# Swapping side chains on a nanobody against Alba

The surface this nanobody covered on Alba, a DNA/RNA-binding protein from TACK group archaea, was made of two helices and an adjoining loop. It offered methionine, leucine, isoleucine and phenylalanine side chains, along with polar ones such as histidine and lysine.

Target sequence: MSENTVIVGQKPTMNYVLACLTLFHQGFNDVVIKARGKAISKAVDVANIVQKKFIPTVKVKSLELGSERLVTEKGNVVNLSTITITLTKR

Starting nanobody: EVQLVESGGGLVQAGGSLRLSCVASGIGADFIYMAWYRQPPGNERDWVATIVPSLTFYADSVKGRFTVSRDNAKNTLYLQMNSLEPEDTATYYCWDVERDIWGQGTLVTVSS

The two are predicted to dock like this:
């Protein structure tokens, strides 16, 4: 897991926004936001808030859509949508 | 309801300094996630500075000259502007980013 990655889960949106801001402040040029399933909408919110409200000079460098195959404890296969958003301060 | 009022603007010669204040009133005012923006005459609002817990960020055009700070005991956000240039002429707004509340603005005019 890269030190410049924020994995979006169930915490309030602003927690992840602050995590992204902290990474930029520490000197990373790129900050990566990852989410899957229902957390994808929140990940987009996080990226938008960082870029459009807090540090408007930050840009979306890339956006990757994907799918992740999981095997449940019962042996069922579930496919979850994924997103990877890379923000850059260059 | 939270309200923001900027003050401290005025006319200043190039090279001078001003300190802007943004006073918050109302229940829930806490100044946690705040920004300063400015709108030059006839132009769109431009980002100036951001202050969040333990972190500040500045636009390249003001870095090293402007400093954002807050005094929670007074519910006041400050923007210290040094080495002012004519290009800094604008109406300056404070913004409570989380609540999406803007102040009414304070005009800064920097003359040659």
């Amino acid at each position: 897991m890269s030190e410049n990655t924020v994995i979006v889960g169930q915490k309030p949106t602003m927690n992840y926004v602050l995590a992204c801001l902290t990474l930029f402040h520490q000197g990373f040029n790129d900050v990566v936001i990852k989410a899957r399933g229902k957390a994808i909408s929140k990940a987009v919110d996080v990226a938008n808030i960082v870029q459009k409200k807090f540090i408007p000079t930050v840009k979306v460098k890339s956006l990757e859509l994907g799918s992740e195959r999981l095997v449940t404890e019962k042996g069922n296969v579930v496919n979850l949508s994924t997103i990877t958003i890379t923000l850059t301060k260059r | 309801e939270v309200q923001l009022v900027e003050s401290g603007g005025g006319l200043v010669q190039a090279g001078g300094s001003l300190r802007l204040s943004c006073v918050a009133s109302g229940i829930g005012a806490d100044f946690i996630y705040m920004a300063w923006y400015r709108q030059p005459p006839g132009n769109e609002r431009d980002w100036v500075a951001t202050i969040v817990p333990s972190l500040t960020f500045y636009a390249d055009s003001v870095k090293g000259r402007f400093t954002v700070s807050r005094d929670n005991a007074k519910n006041t956000l400050y923007l210290q502007m040094n080495s002012l240039e004519p290009e800094d002429t604008a109406t300056y707004y404070c913004w409570d980013v989380e609540r999406d509340i803007w102040g009414q603005g304070t005009l800064v005019t920097v003359s040659s």

All structures and changes in binding here were computed, and none was measured. Residues are numbered sequentially along each chain, without an antibody numbering scheme.

In the starting model, the nanobody's CDR2 lay across Alba's Leu18, Leu21, Thr22, His25, Phe54 and Ile55. CDR1 and CDR3 together covered Alba's Met14, Lys53 and Phe54, while framework residues Tyr37 and Trp47 hydrogen-bonded to the target backbone. Each candidate was built from the best design so far, the incumbent, and compared with it.

## T56H

T56H, in CDR2, sent predicted affinity down from the starting design. Threonine and histidine both only grazed Alba's His25, so the contacts did not explain the loss.

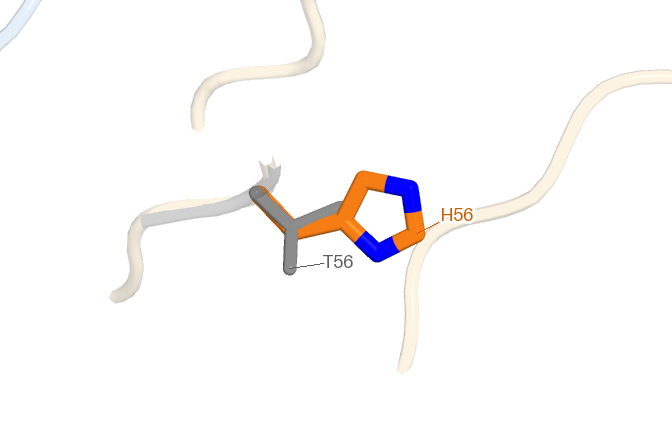
T56H, with the old side chain gray and the new one orange; target residues, blue in close-ups, were too distant to draw. In every panel, a dashed line is a polar contact in that particular model; only those that persist from model to model count as bonds in the text.

## Y33W/F57Y

Against Alba, Y33W/F57Y was predicted to perform far worse than the incumbent. Tyr33 in CDR1 had rested against the target's Met14 and Phe54, and Phe57 in CDR2 against its Leu21, His25 and Ile55. The candidate could not be placed reliably. Both swaps kept an aromatic ring but added bulk, and either might have spoiled a close fit.

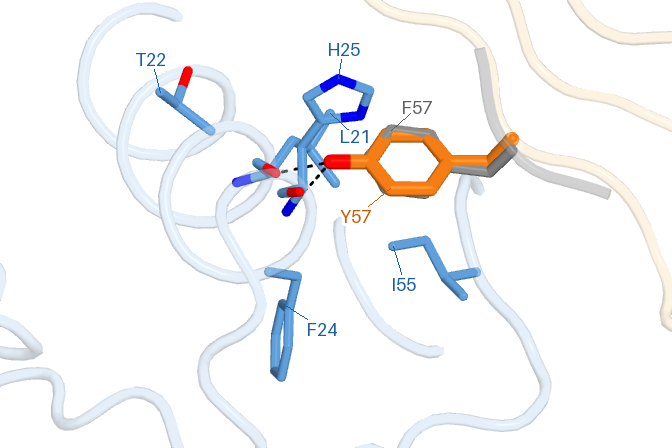
F57Y beside Alba's Leu21, Thr22, Phe24, His25 and Ile55.

## L55E

The nanobody with L55E was expected to bind far less tightly than the incumbent. Leu55 in CDR2 had covered Alba's Leu21, Thr22 and His25, and with glutamate no trustworthy binding mode emerged. The likely cost was putting a charge, which prefers water, against a partly greasy helix face.

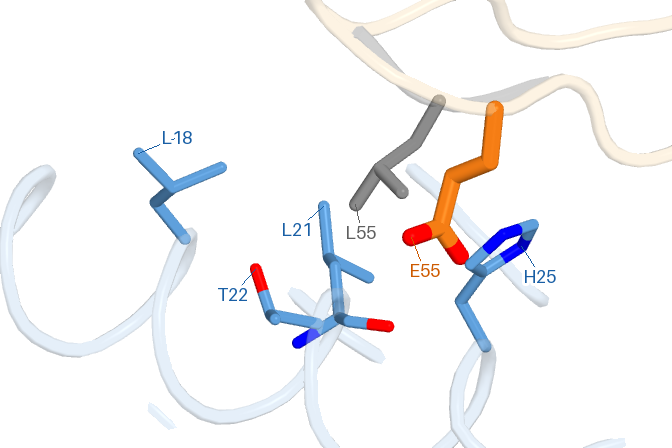
L55E beside Alba's Leu18, Leu21, Thr22 and His25.

## F57R/V97L

With F57R/V97L, modelled affinity fell far below the incumbent's. The binder's Phe57 had occupied a largely hydrophobic patch, while Val97 in CDR3 had leaned on Alba's Lys53 and Phe54. The new complex was too uncertain to read. Arginine seemed a poor match for that patch, but its effect could not be separated from leucine's.

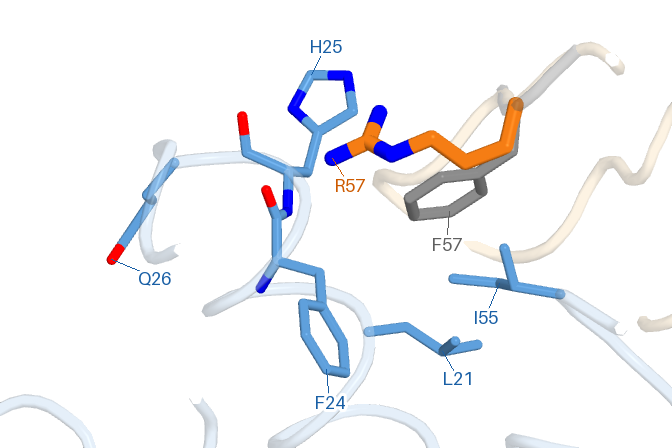
F57R laid onto the incumbent's pose, near Alba's Leu21, Phe24, His25, Gln26 and Ile55.

## Y33R/W95Q

Y33R/W95Q came back with predicted affinity sharply down. It removed both the ring that met Alba's Met14 and Phe54 and the CDR3 tryptophan lying against Alba's Lys53, leaving no dependable pose. Aromatic faces pack well against methionine and the hydrocarbon part of lysine, so either loss could have mattered.

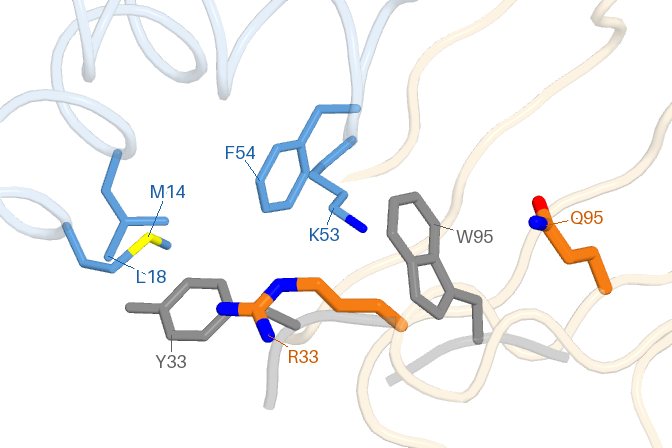
Y33R/W95Q with Alba's Met14, Leu18, Lys53 and Phe54.

## Y33L

Y33L performed far worse than the incumbent in the binding prediction. With this swap alone, the nanobody no longer settled convincingly on Alba. Hydrophobicity was apparently not enough: spanning the target's Met14 and Phe54 may have required tyrosine's reach and flat shape.

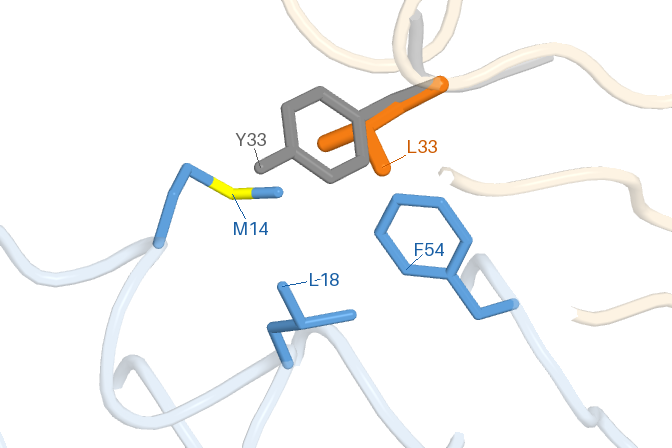
Y33L laid onto the incumbent's pose, near Alba's Met14, Leu18 and Phe54.

## F57I/V97Q

The F57I/V97Q candidate was expected to bind about as tightly as the incumbent. Ile57 kept Alba's Leu21 and Ile55 but lost His25, and Gln97 kept Alba's Lys53 but lost Phe54. The hydrogen bonds from the binder's Tyr37 and Trp47 also disappeared, as did its Leu55 contact with Alba's Leu21. These contacts seemed dispensable here, though the starting design remained the incumbent.

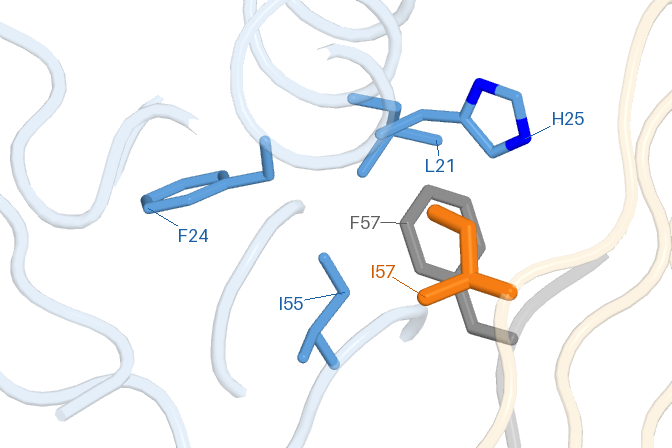
F57I beside Alba's Leu21, Phe24, His25 and Ile55.

## F31V/E98L

With F31V/E98L, predicted affinity rose far above the incumbent's, and both swaps were carried forward. Position 31 in CDR1 had no lasting contact with Alba before or after. In CDR3, Glu98 had pressed against the target's Met14, whereas Leu98 just brushed Met14 and Phe54. The framework hydrogen bonds from Tyr37 and Trp47 were lost.

The contacts did not account for so large a gain. Removing a charge beside hydrophobic target residues may have helped, as may a change in CDR1 shape, but neither swap was tested alone.

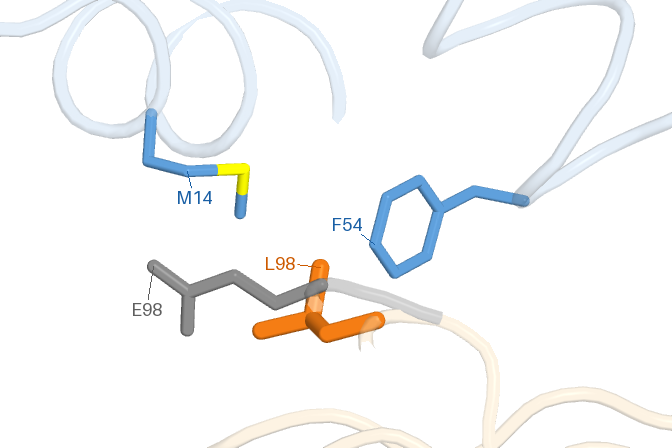
E98L beside Alba's Met14 and Phe54.

## D30S/L98E

D30S/L98E was flagged as down in predicted affinity against the new incumbent. Position 30 in CDR1 made no consistent contact with either side chain, and the restored Glu98 only skimmed Alba's Met14. This fitted the idea that charge was unwelcome there, although D30S could have contributed.

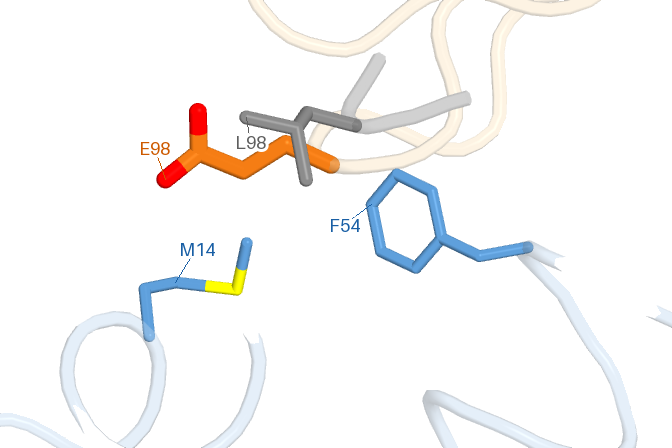
L98E beside Alba's Met14 and Phe54.

## S54E/T56K

Against Alba, S54E/T56K was predicted to do far worse than the incumbent. These CDR2 contacts were unchanged: position 54 had no stable partner, and position 56 still grazed Alba's His25. The new charges might have disturbed the loop, but the contacts offered no explanation.

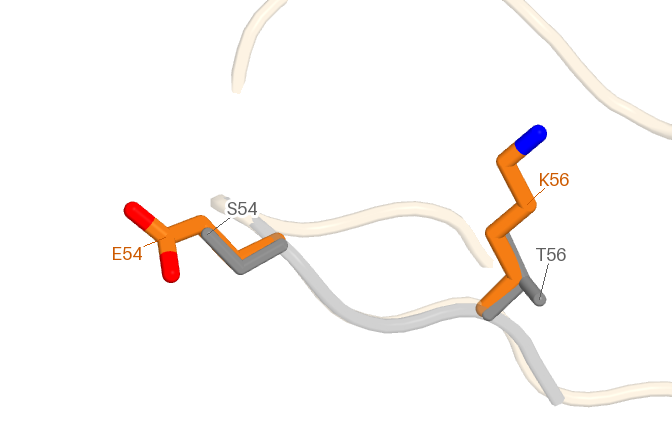
S54E/T56K, with no target residue near enough to draw.

## L55P

The nanobody carrying L55P was expected to bind far more weakly than the incumbent. Leucine had lain over Alba's Leu21, Thr22 and His25, and the proline version had no reliable placement. Proline reaches less far and restricts the backbone, so it probably cost packing, loop shape or both.

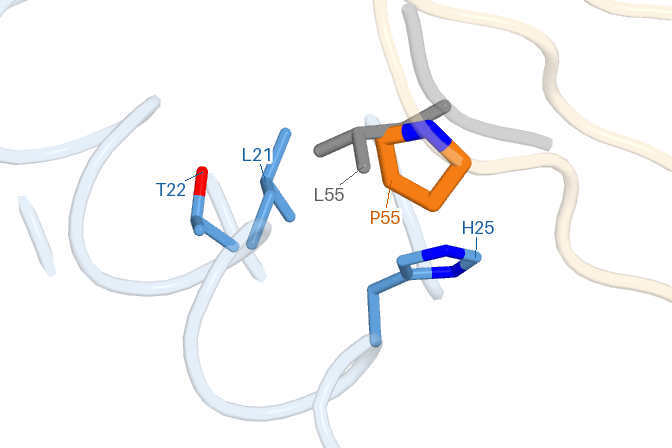
L55P beside Alba's Leu21, Thr22 and His25.

## L55V/F57I

With L55V/F57I, computed affinity roughly matched the incumbent's, and the pair was not kept. Val55 held Alba's Leu21 and His25 but lost Thr22, while Ile57 held Alba's Leu21 and Ile55 but lost His25. The binder's Lys63 also came near the target's like-charged Lys89. Smaller branched hydrophobic residues apparently covered this patch well enough.

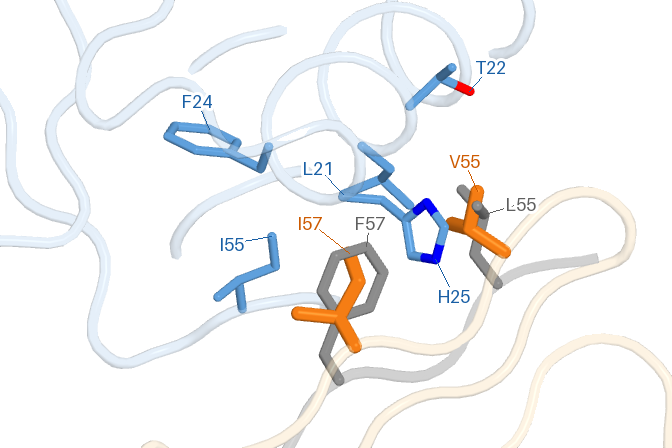
L55V/F57I with Alba's Leu21, Thr22, Phe24, His25 and Ile55.

## V97I

V97I left predicted affinity essentially flat, so the incumbent stayed. Isoleucine met Alba's Lys53 and Phe54 just as valine had, and its extra carbon brought no new partner.

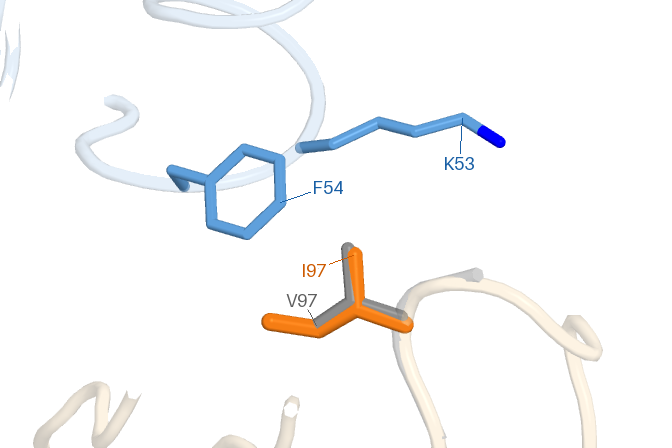
V97I beside Alba's Lys53 and Phe54.

## T50L/V97Y

T50L/V97Y fared far worse than the incumbent in modelled binding. Thr50 in CDR2 had both nestled against Alba's Phe54 and hydrogen-bonded to its backbone, a bond that leucine's side chain cannot make. Tyrosine at binder position 97 may also have crowded the target's Lys53 and Phe54. No credible complex emerged, and the blame could not be divided.

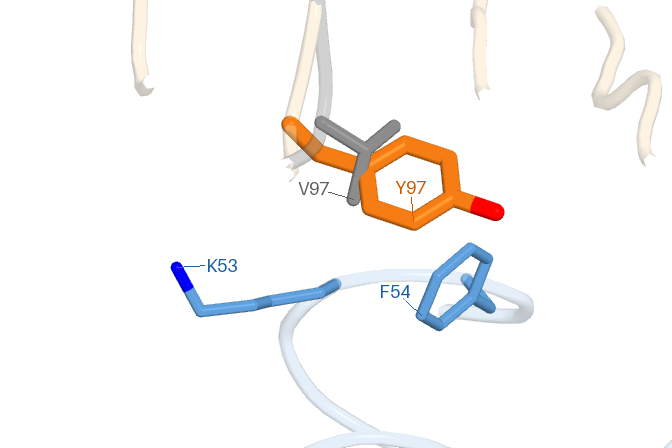
V97Y laid onto the incumbent's pose, near Alba's Lys53 and Phe54.

## V97T

The nanobody with V97T was expected to bind more tightly than the incumbent, and it took over. Thr97 gave up valine's contact with Alba's Phe54, stayed against Alba's Lys53 and gained a hydrogen bond to that lysine through its own backbone. Threonine is about valine's size but more polar, which may have let CDR3 sit more favorably beside the charged residue.

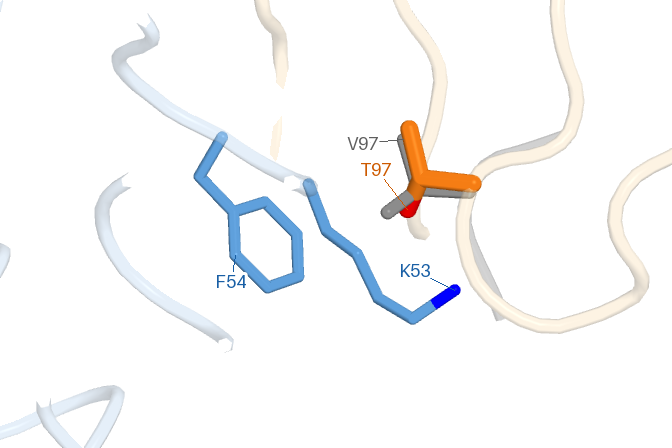
V97T beside Alba's Lys53 and Phe54.

## P53L/S54D

With P53L/S54D, predicted affinity was about level with the incumbent's, and neither swap was adopted. Pro53 in CDR2 no longer had a steady contact by this stage. Leucine there reached Alba's Leu18, but the binder's Leu55 lost Alba's Thr22, perhaps an even trade. Asp54, like the serine before it, had no regular partner.

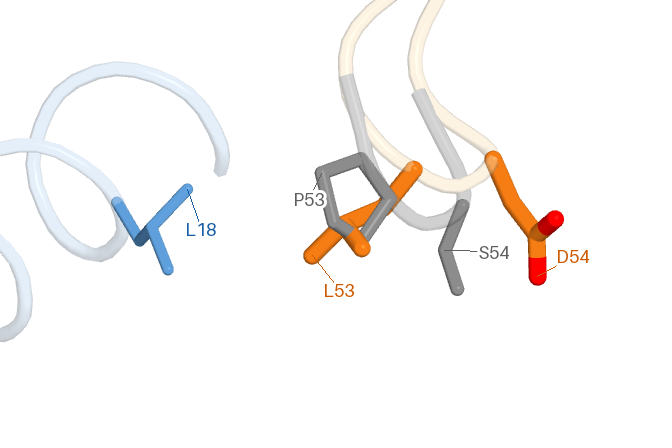
P53L/S54D with Alba's Leu18.

## I32L/S54D

I32L/S54D came out about flat in predicted affinity, leaving the incumbent in place. Neither position 32 in CDR1 nor position 54 in CDR2 engaged Alba consistently, before or after. An acidic residue at binder position 54 was thus tolerated again, so negative charge there was unlikely to explain the S54E/T56K result by itself.

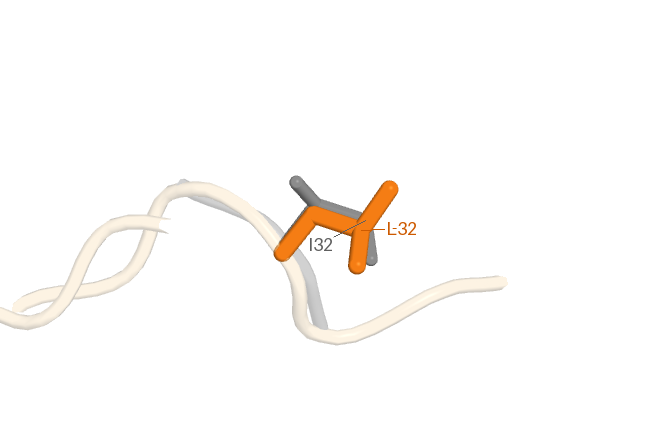
I32L, with no target residue near enough to draw.

## The resulting design

The best design overall was F31V/V97T/E98L, which had a confidently modelled interface and was predicted to bind far better than the start.

Final sequence: EVQLVESGGGLVQAGGSLRLSCVASGIGADVIYMAWYRQPPGNERDWVATIVPSLTFYADSVKGRFTVSRDNAKNTLYLQMNSLEPEDTATYYCWDTLRDIWGQGTLVTVSS

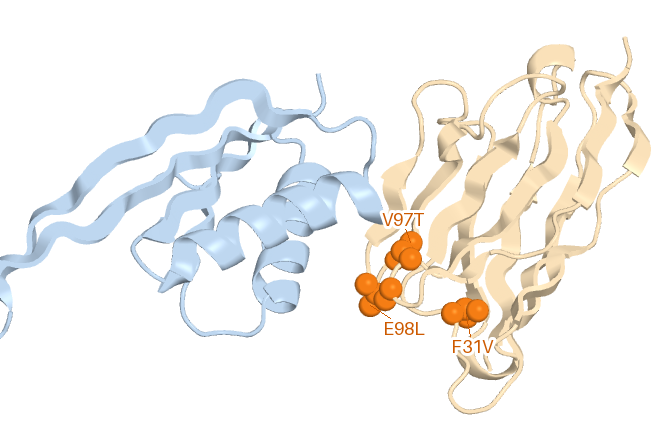
The final complex, with Alba pale blue, the nanobody pale orange and the F31V/V97T/E98L side chains as orange spheres.

## What Alba wanted from a binder

The predictions favored hydrophobic cover for the patch around Alba's Leu21 and Ile55. The binder's Val52, Leu55 and Phe57 supplied it, with valine at 55 and isoleucine at 57 tolerated. Around Alba's Met14 and Phe54, they favored keeping the binder's Tyr33. The binder's Thr50 bonded to the backbone of Alba's Phe54, Trp47 covered the target loop from Ile55 to Thr57, and Trp95 lay against Alba's Lys53, though none of the three was swapped alone.

In CDR3, the predictions preferred a small, polar threonine at 97, and leucine over glutamate at 98 when it came with Val31 in CDR1. The clearest things to avoid on the binder were glutamate or proline at 55, leucine at 33 and, less severely, histidine at 56. Arginine at 33 or 57, tryptophan at 33, tyrosine at 57 or 97 and lysine at 56 also deserved caution, although each was disfavored only as part of a pair.